# A nanobody against a DUF4469 domain-containing protein

A phenylalanine in a helix of the target offered a binder both an aromatic ring to pack against and a backbone to hydrogen-bond with. The target was a DUF4469 domain-containing protein from Bacteroidales, and the binder a nanobody of 114 residues. All structures and outcomes described here came from computation, and none was measured in an experiment.

Target sequence: MAERKTKYSQEIIAILRSEVENVVNRRIVSPADFDFLSQTILNAVKQPISPTTLKRIWGYVKDVGSAYNPERFTLCILAGFVGYRDIEDFIENFNAEDTTTQSGNYFGETISFKEIPVNGKVELRWTPDRVCVLKRISAAEFEVEVSRNAKLRVGDVVEFASLTQNAPAFFSKVMRAGSELVHTYVAGTRTGVTYRILDPNDE

Starting nanobody: DVQLQESGGGLVQAGGSLRLSCAASGSISKFFYMGWWRQAPGKEREFVARITTGEITRLADSVKGRFTISIDSAENTLALQMNRLKPEDTAVYYCFALSNGQYWGQGTQVTVSS

Backbone model:
Amino acid sequence: MAERKTKYSQEIIAILRSEVENVVNRRIVSPADFDFLSQTILNAVKQPISPTTLKRIWGYVKDVGSAYNPERFTLCILAGFVGYRDIEDFIENFNAEDTTTQSGNYFGETISFKEIPVNGKVELRWTPDRVCVLKRISAAEFEVEVSRNAKLRVGDVVEFASLTQNAPAFFSKVMRAGSELVHTYVAGTRTGVTYRILDPNDE
Amino acid sequence: DVQLQESGGGLVQAGGSLRLSCAASGSISKFFYMGWWRQAPGKEREFVARITTGEITRLADSVKGRFTISIDSAENTLALQMNRLKPEDTAVYYCFALSNGQYWGQGTQVTVSS
Repeated sequence: MAERKTKYSQEIIAILRSEVENVVNRRIVSPADFDFLSQTILNAVKQPISPTTLKRIWGYVKDVGSAYNPERFTLCILAGFVGYRDIEDFIENFNAEDTTTQSGNYFGETISFKEIPVNGKVELRWTPDRVCVLKRISAAEFEVEVSRNAKLRVGDVVEFASLTQNAPAFFSKVMRAGSELVHTYVAGTRTGVTYRILDPNDE
Repeated sequence: DVQLQESGGGLVQAGGSLRLSCAASGSISKFFYMGWWRQAPGKEREFVARITTGEITRLADSVKGRFTISIDSAENTLALQMNRLKPEDTAVYYCFALSNGQYWGQGTQVTVSS
């Protein structure tokens, strides 16, 4: 299985940890708890996550210079364990319910992709002088309509769970016409992006 | 291992109600959670509702305010109360349980006519 290099917000990871503890009805705090959780997940969904990986996700092992960010595959196993289709489904459901708070690792206002109606548009900007305009074309897919100085190209089809002002924008899927490849992309990894929901009459 | 059996499906007019039940062969206290998924013809199976042993519930946005999920420990059953049914609720409804594996019922048809 090919791994995608997506960086997930610490708020999303923390909520997922909490859902896992709710499902097993047990706090995960000791080395024995991580052994228990690893075995429980393997038994339940037949997909392994090592106790070492779980310790890193729960912060039992310190990361150098920044918080640990797990691989997409690992987060998909946890999301599946708690009853979501994948990590993107988890993020989508969380963002839709969290419309009143801006308190995650990023301080800007957060919107879910669902807040952009079909045919609605959002403009993203980030340094240096990069601009993308995305149009929602289906239940979850956006087409890139405008791309300036960015690696996304006009016609790419992308998915994202949410956008947070002045935070990186995480594209969980990027598909290019004429290619069978599906990959991830993060815009604004150093300075974050700004977003603006476009008026239907804006061009 | 665990056997799940749904009941309560059928044909109902739009705006009507149905109550689905799911009986489990083992004690439901041993599951991490139970829930309901549904599948309409030609579509992927989609989440409807889930309840943990701690009675923490989650419902899909499309059914919030209309559906209620509950566990009856005395009867060892999971229930889904479906109110204000719409034609788009038409699907096969599957009972699901998570424990030492993933367990699915055979499904029960719900048809909502306009």

Residues are numbered sequentially along each chain, without an antibody numbering scheme. The phenylalanine, target F81, met the binder's CDR3 at L98, which also lay against target A44. In CDR1, binder Y33 hydrogen-bonded to the backbone of target F81 and G83 and rested on V23 and V82, while binder F32 covered target V23, V24 and T40.

In CDR2, binder R50 formed a salt bridge with target E19, I56 leaned on target N22, and R58 engaged target G83 and Y84. Each variant was made from the best design so far, the incumbent, and compared with it.

## 1. K30→S

Relative to the starting design, K30→S made the nanobody an equivalent binder in the prediction. Neither the lysine nor the serine at this CDR1 position kept a lasting contact with the target. The pose shifted, but the long, charged side chain appeared dispensable. The starting design remained the incumbent.

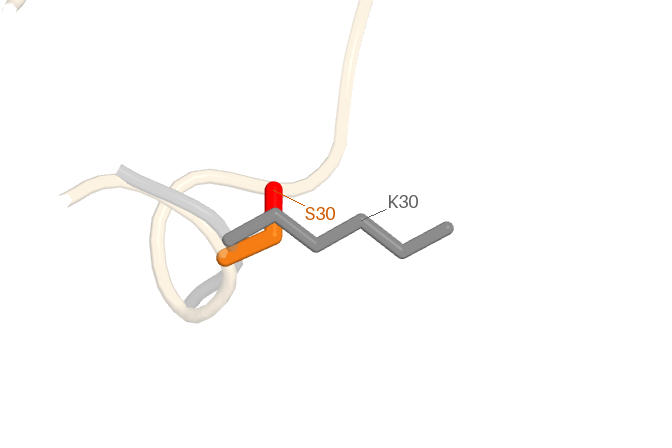
K30→S, with the old side chain in gray and the new one in orange; target residues, blue in close-ups, are too distant to appear here. Throughout, dashed lines are the polar contacts of just the one model drawn; some don't hold up in repeat predictions, and the text doesn't count them.

## 2. L98→M

In the L98→M mutant, predicted binding was enhanced. The CDR3 leucine had rested on target A44 and F81, and methionine kept both while reaching V45. The pose shifted, and binder F32 also came against target F81. A longer, unbranched side chain probably followed this hydrophobic surface more closely than leucine could. The variant became the incumbent.

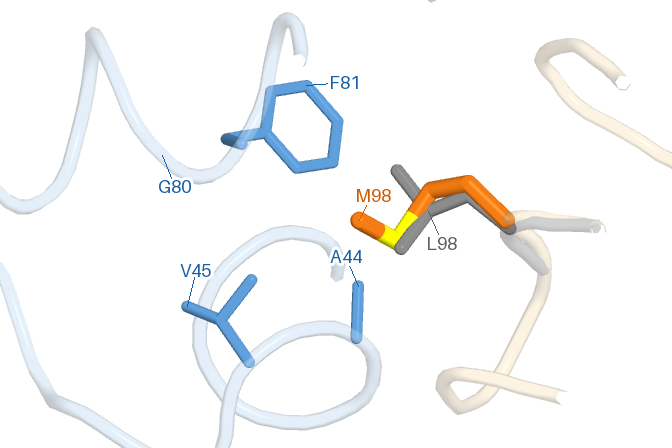
L98→M beside target A44, V45, G80 and F81.

## 3. T53→N

Once T53→N was made, the nanobody was expected to grip the target more loosely than the incumbent did. The CDR2 threonine had only grazed target N25, and asparagine found no stable partner. Binder F32 also lost its contact with target F81, so the cost may have arisen indirectly, in the hydrophobic patch. T53 was retained.

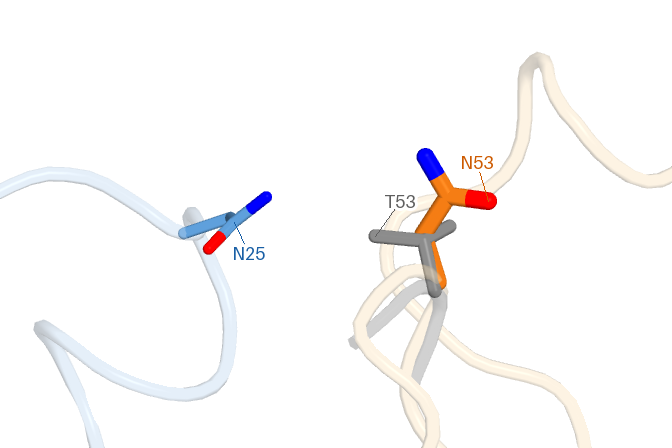
T53→N near target N25.

## 4. E55→G

Compared with the incumbent, E55→G gave a binder of about equal predicted strength. This CDR2 position had no persistent target contact before or after the mutation, although the pose moved. Removing the charge and loosening the backbone apparently brought no net gain or loss, and the mutation was not carried forward.

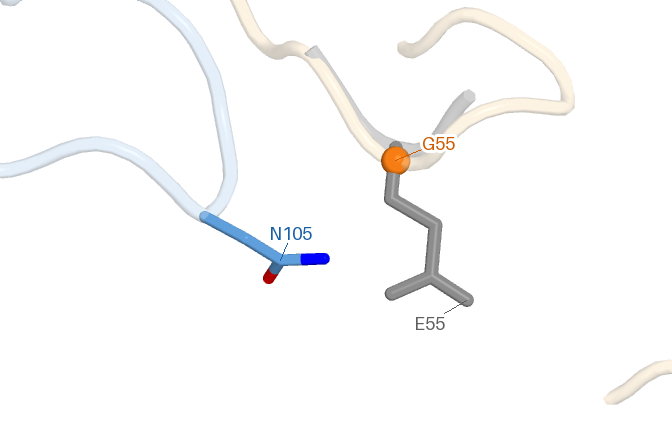
E55→G, with target N105 drawn.

## 5. G101→V

For mutant G101→V, computed binding was greatly diminished. The CDR3 glycine had brushed target N43 and A44; with valine, the nanobody could not be placed on the target with confidence, so no new contacts could be described. Glycine fits tight spaces and adopts backbone angles that other residues resist, and either property may have mattered. The incumbent stood.

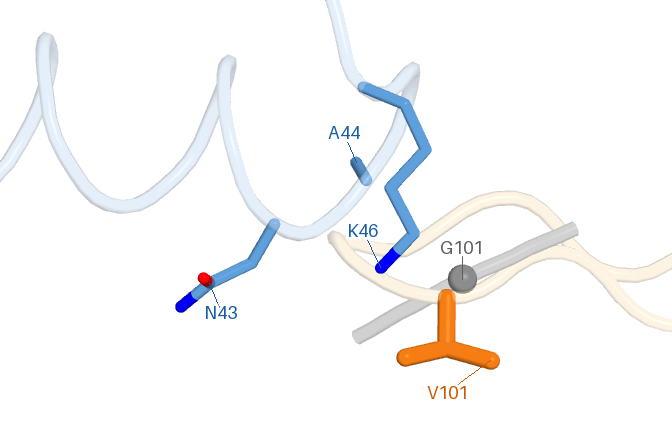
G101→V laid onto the earlier pose, beside target N43, A44 and K46.

## 6. I56→V

With I56→V in place, the modelled grip was looser than the incumbent's. Isoleucine in CDR2 had packed against target N22, whereas valine held no steady contact and the pose shifted. Valine keeps the branched, nonpolar character but is one carbon smaller, which suggested that reach was part of what this position required. Isoleucine stayed.

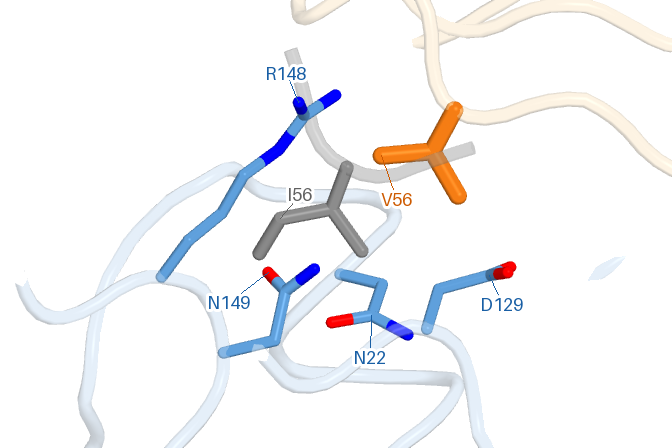
I56→V with target N22, D129, R148 and N149.

## 7. F32→L

Relative to the incumbent, F32→L made the nanobody a better predicted binder. The CDR1 phenylalanine had contacted target V23, V24, T40 and F81, and leucine kept these except V23. The contacts alone did not explain the gain, although a smaller, more adaptable hydrophobic group may have settled into the patch more easily than a rigid ring. The new incumbent carried L32 and M98.

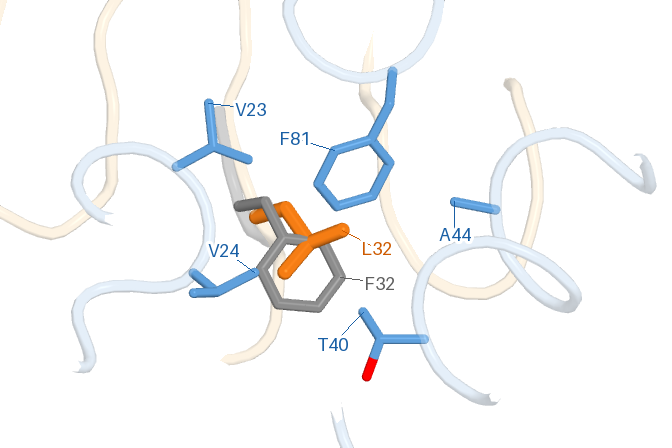
F32→L among target V23, V24, T40, A44 and F81.

## 8. I56→D

The I56→D mutant showed diminished binding in the prediction. Aspartate still lay against target N22, as isoleucine had, but it brought a negative charge close to target E19, and the pose changed. Repulsion between the carboxylates, together with the loss of nonpolar surface, was a plausible cause. The mutation was dropped.

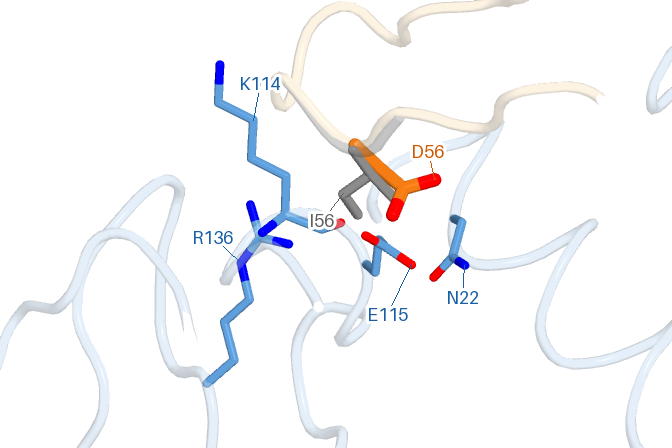
I56→D with target N22, K114, E115 and R136.

## 9. I56→Y

Once I56→Y was introduced, the nanobody was predicted to hold the target less tightly than the incumbent did. Tyrosine preserved the packing against target N22 but gained no further partner for its ring or hydroxyl. Reaching N22 thus seemed insufficient, and the shape of the side chain probably counted too. I56 was kept.

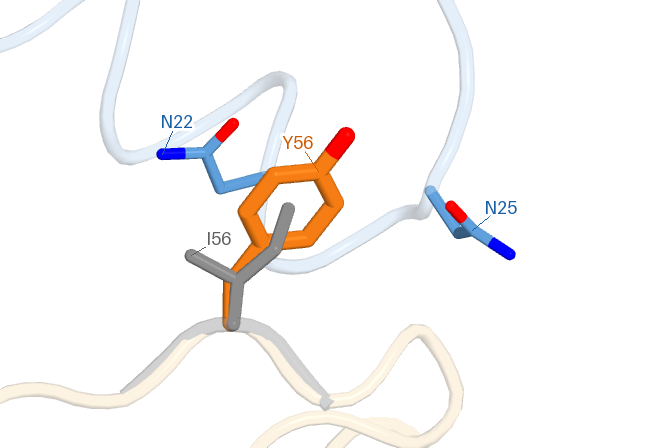
I56→Y beside target N22 and N25.

## 10. N100→Y

Set against the incumbent, N100→Y yielded a poorer computed binder. The backbone of this CDR3 asparagine had hydrogen-bonded to target K46. Tyrosine lost that bond and lay against target N43, while neighbouring binder G101 gained a backbone-to-backbone hydrogen bond with N43. The new arrangement apparently did not repay the loss of the old one, and N100 remained.

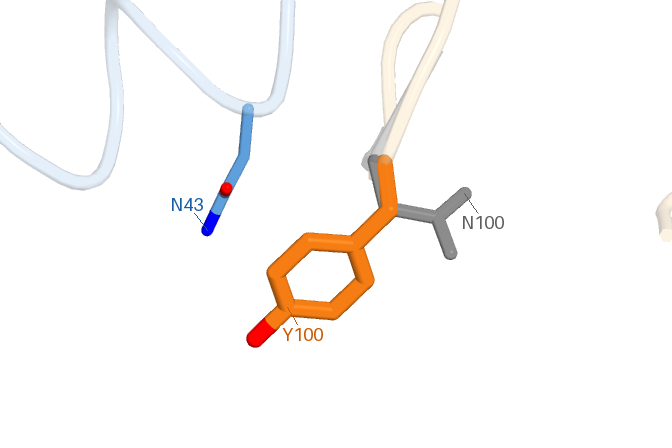
N100→Y next to target N43.

## 11. F31→I

In mutant F31→I, modelled binding was enhanced. Neither residue at this CDR1 position made a sustained contact with the target. Its neighbour, binder L32, however, gained target V23 and gave up V24. The benefit was therefore probably indirect, arising from how the loop presented L32. The mutation joined L32 and M98 in the incumbent.

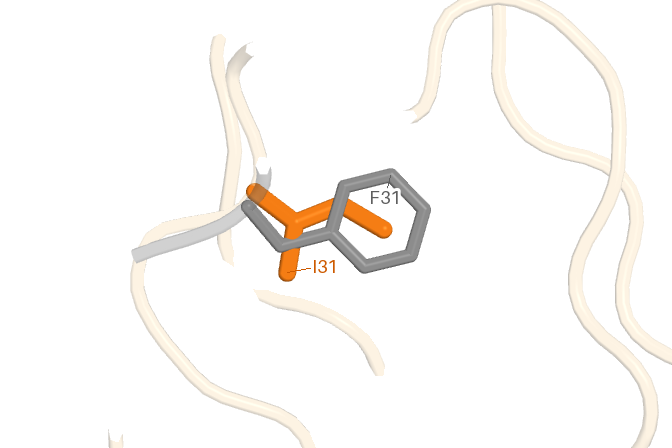
F31→I, with no target residue near enough to be drawn.

## 12. I56→D in the I31 background

When I56→D was made in this incumbent, the expected grip became far looser. In the incumbent's model, binder I56 now lay against target V186 and T189 as well as N22, and binder T53 had a backbone hydrogen bond to target T184.

Aspartate retained N22, lost V186 and T189, and again sat near the like charge of target E19. The T53 bond also disappeared. The penalty may have exceeded that in variant 8 because isoleucine now had more packing to lose. The incumbent was unchanged.

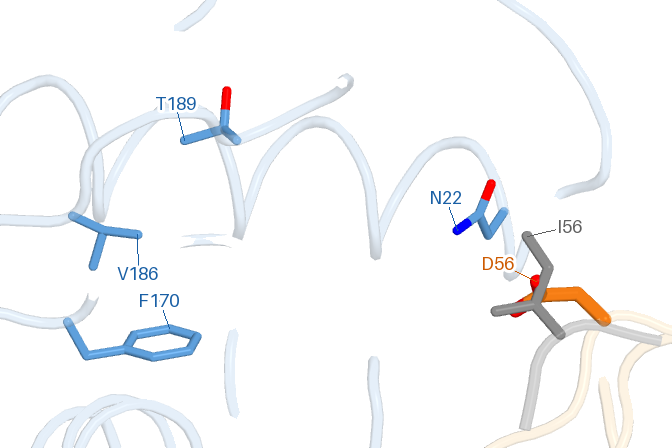
I56→D among target N22, F170, V186 and T189.

## 13. G101→P

Relative to the incumbent, G101→P made a far poorer predicted binder. Glycine had lightly touched target N43 and A44, but the proline variant, like the valine one, had no reliable pose. Proline adds bulk, restricts the backbone and removes its amide hydrogen, any of which could have disturbed CDR3. Glycine was retained.

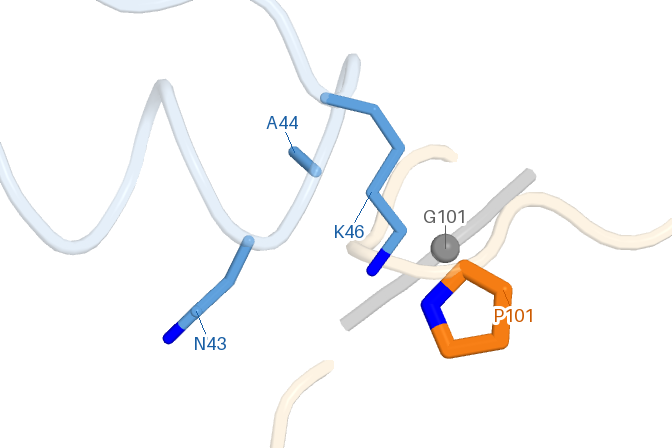
G101→P laid onto the earlier pose, near target N43, A44 and K46.

## 14. R58→L

For the R58→L mutant, predicted binding was sharply diminished. The CDR2 arginine had both packed against target Y84 and hydrogen-bonded to it. Leucine kept the packing, but its side chain could not supply the bond. The pose shifted, binder T53 lost its bond to target T184, and binder I56 left target V186. Arginine's polar tip may therefore have helped position the whole loop. R58 stayed.

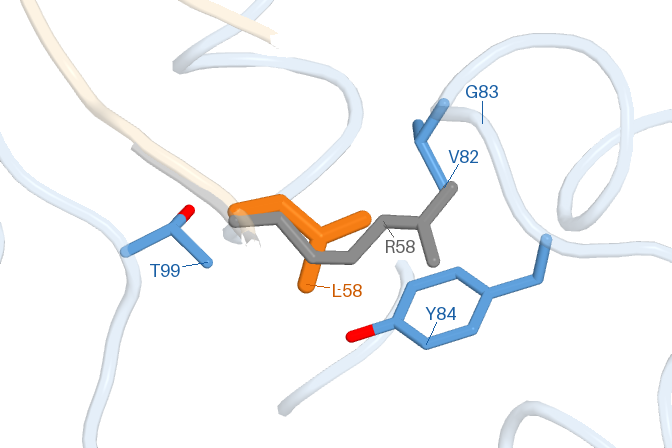
R58→L with target V82, G83, Y84 and T99.

## 15. G54→K

Once G54→K was made, the nanobody was modelled as gripping much more loosely than the incumbent. This CDR2 glycine had skimmed target N25, T184 and V186. Lysine packed against N25, but the pose moved, breaking the links from binder T53 to target T184 and from binder I56 to target V186. A long side chain probably prevented the close approach that glycine allowed. The variant was set aside.

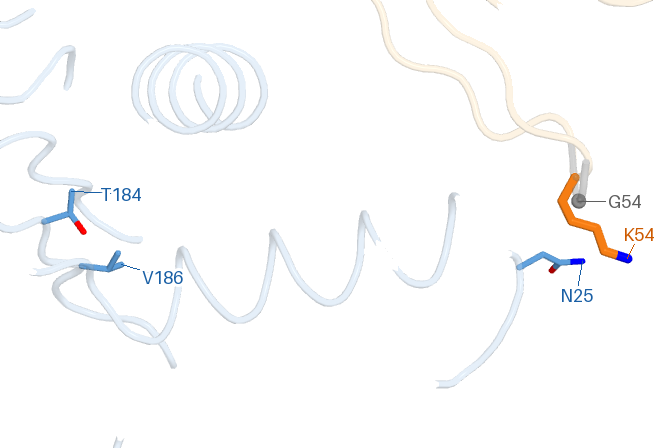
G54→K beside target N25, T184 and V186.

## 16. G101→Q

Compared with the incumbent, G101→Q produced a much poorer binder by computation. Glutamine kept glycine's glancing contact with target N43 and A44 and also brushed K46. Over in CDR2, binder T53 and I56 parted from target T184 and V186, respectively. Branched, cyclic and flexible polar replacements had now all fared badly, which pointed to a need for glycine's small size or backbone freedom. G101 was kept.

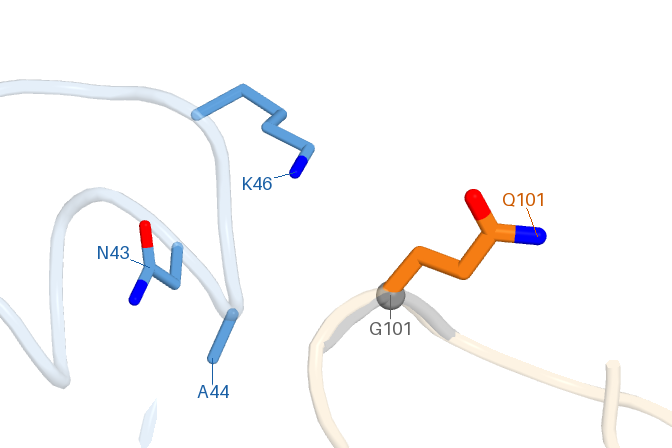
G101→Q near target N43, A44 and K46.

## 17. Q102→I

In mutant Q102→I, expected binding was greatly reduced. The CDR3 glutamine had made marginal contact with target A44 and V45, and isoleucine grazed A44 alone. Larger changes lay elsewhere: binder M98 came away from target F81, and the CDR2 contacts with target T184 and V186 were lost again. Branching close to the backbone may have reshaped CDR3 and unsettled the rest of the interface. The incumbent stood.

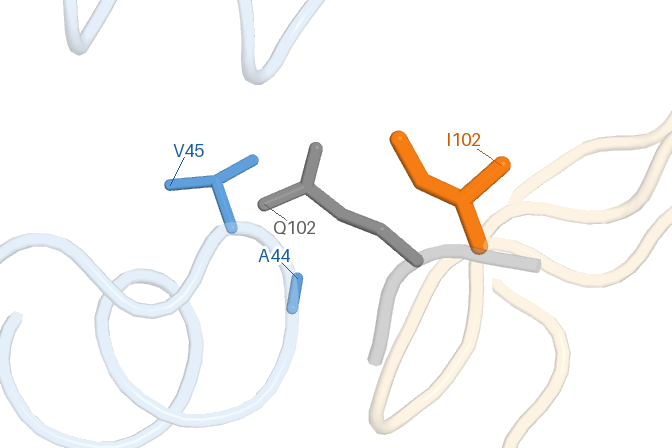
Q102→I beside target A44 and V45.

## 18. T53→Y

With T53→Y made, the nanobody was predicted to grip about as tightly as the incumbent did. The backbone hydrogen bond from this CDR2 position to target T184 gave way to a faint contact with the same residue. That bond therefore seemed replaceable, and its loss alone was unlikely to explain the large setbacks in other variants. The contacts did not reveal why tyrosine was tolerated when asparagine, in an earlier background, was not. T53 was retained.

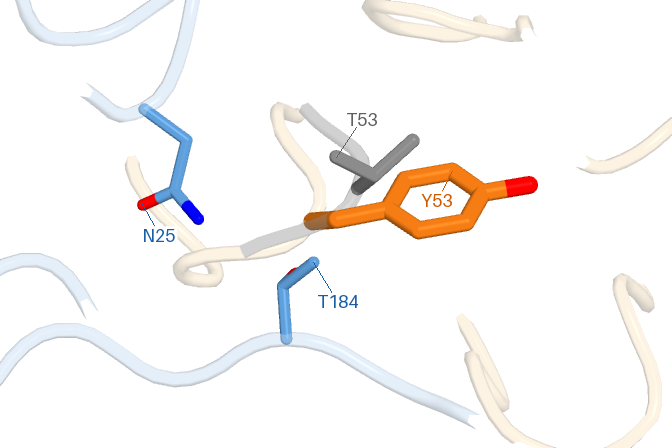
T53→Y with target N25 and T184.

## The resulting design and what the target favored

The best design was variant 11, which combined F31→I, F32→L and L98→M. It was predicted to bind far better than the starting nanobody, and its interface was modelled with confidence.

Final nanobody: DVQLQESGGGLVQAGGSLRLSCAASGSISKILYMGWWRQAPGKEREFVARITTGEITRLADSVKGRFTISIDSAENTLALQMNRLKPEDTAVYYCFAMSNGQYWGQGTQVTVSS

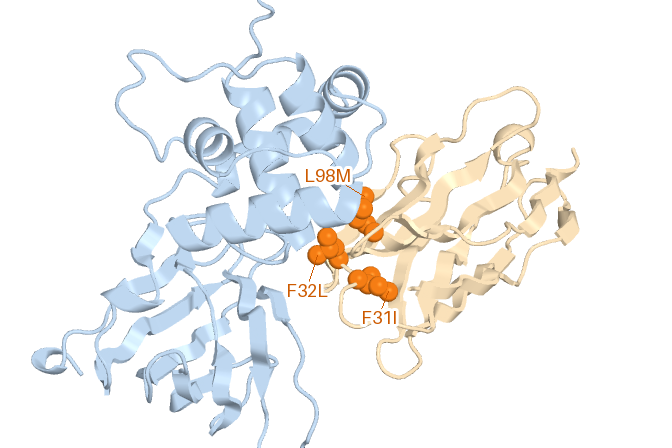
The whole final complex, with the target in pale blue, the binder in pale orange and the side chains that differ from the start as orange spheres.

The predictions favored adaptable aliphatic side chains around target F81: leucine at binder position 32, against target V23, T40 and F81, and methionine at 98, against A44, V45 and F81. Isoleucine was preferred to phenylalanine at binder position 31, despite lacking a steady contact. Every gain exchanged one hydrophobic residue for another of different shape.

In CDR2, the predictions favored isoleucine at 56, spanning target N22, V186 and T189, and arginine at 58, both packing and hydrogen-bonding with target Y84. The final interface also included binder Y33 bonded to the backbone of target F81 and G83, W37 against target G83, T52 against target N22 and V23, and salt bridges from R50 and K64 to target E19 and D98, respectively. Binder D61 lay near the like charge of target D98. These further positions were never varied, so their preferences remained untested.

The predictions disfavored a shorter, aromatic or acidic residue at binder position 56, where a negative charge lay close to target E19, and leucine at 58. They also favored leaving binder G54, N100, G101 and Q102 as they were. The glycines and the glutamine scarcely met the target, yet every replacement tried there carried a large predicted cost, so light contact was no sign that a position was free to change.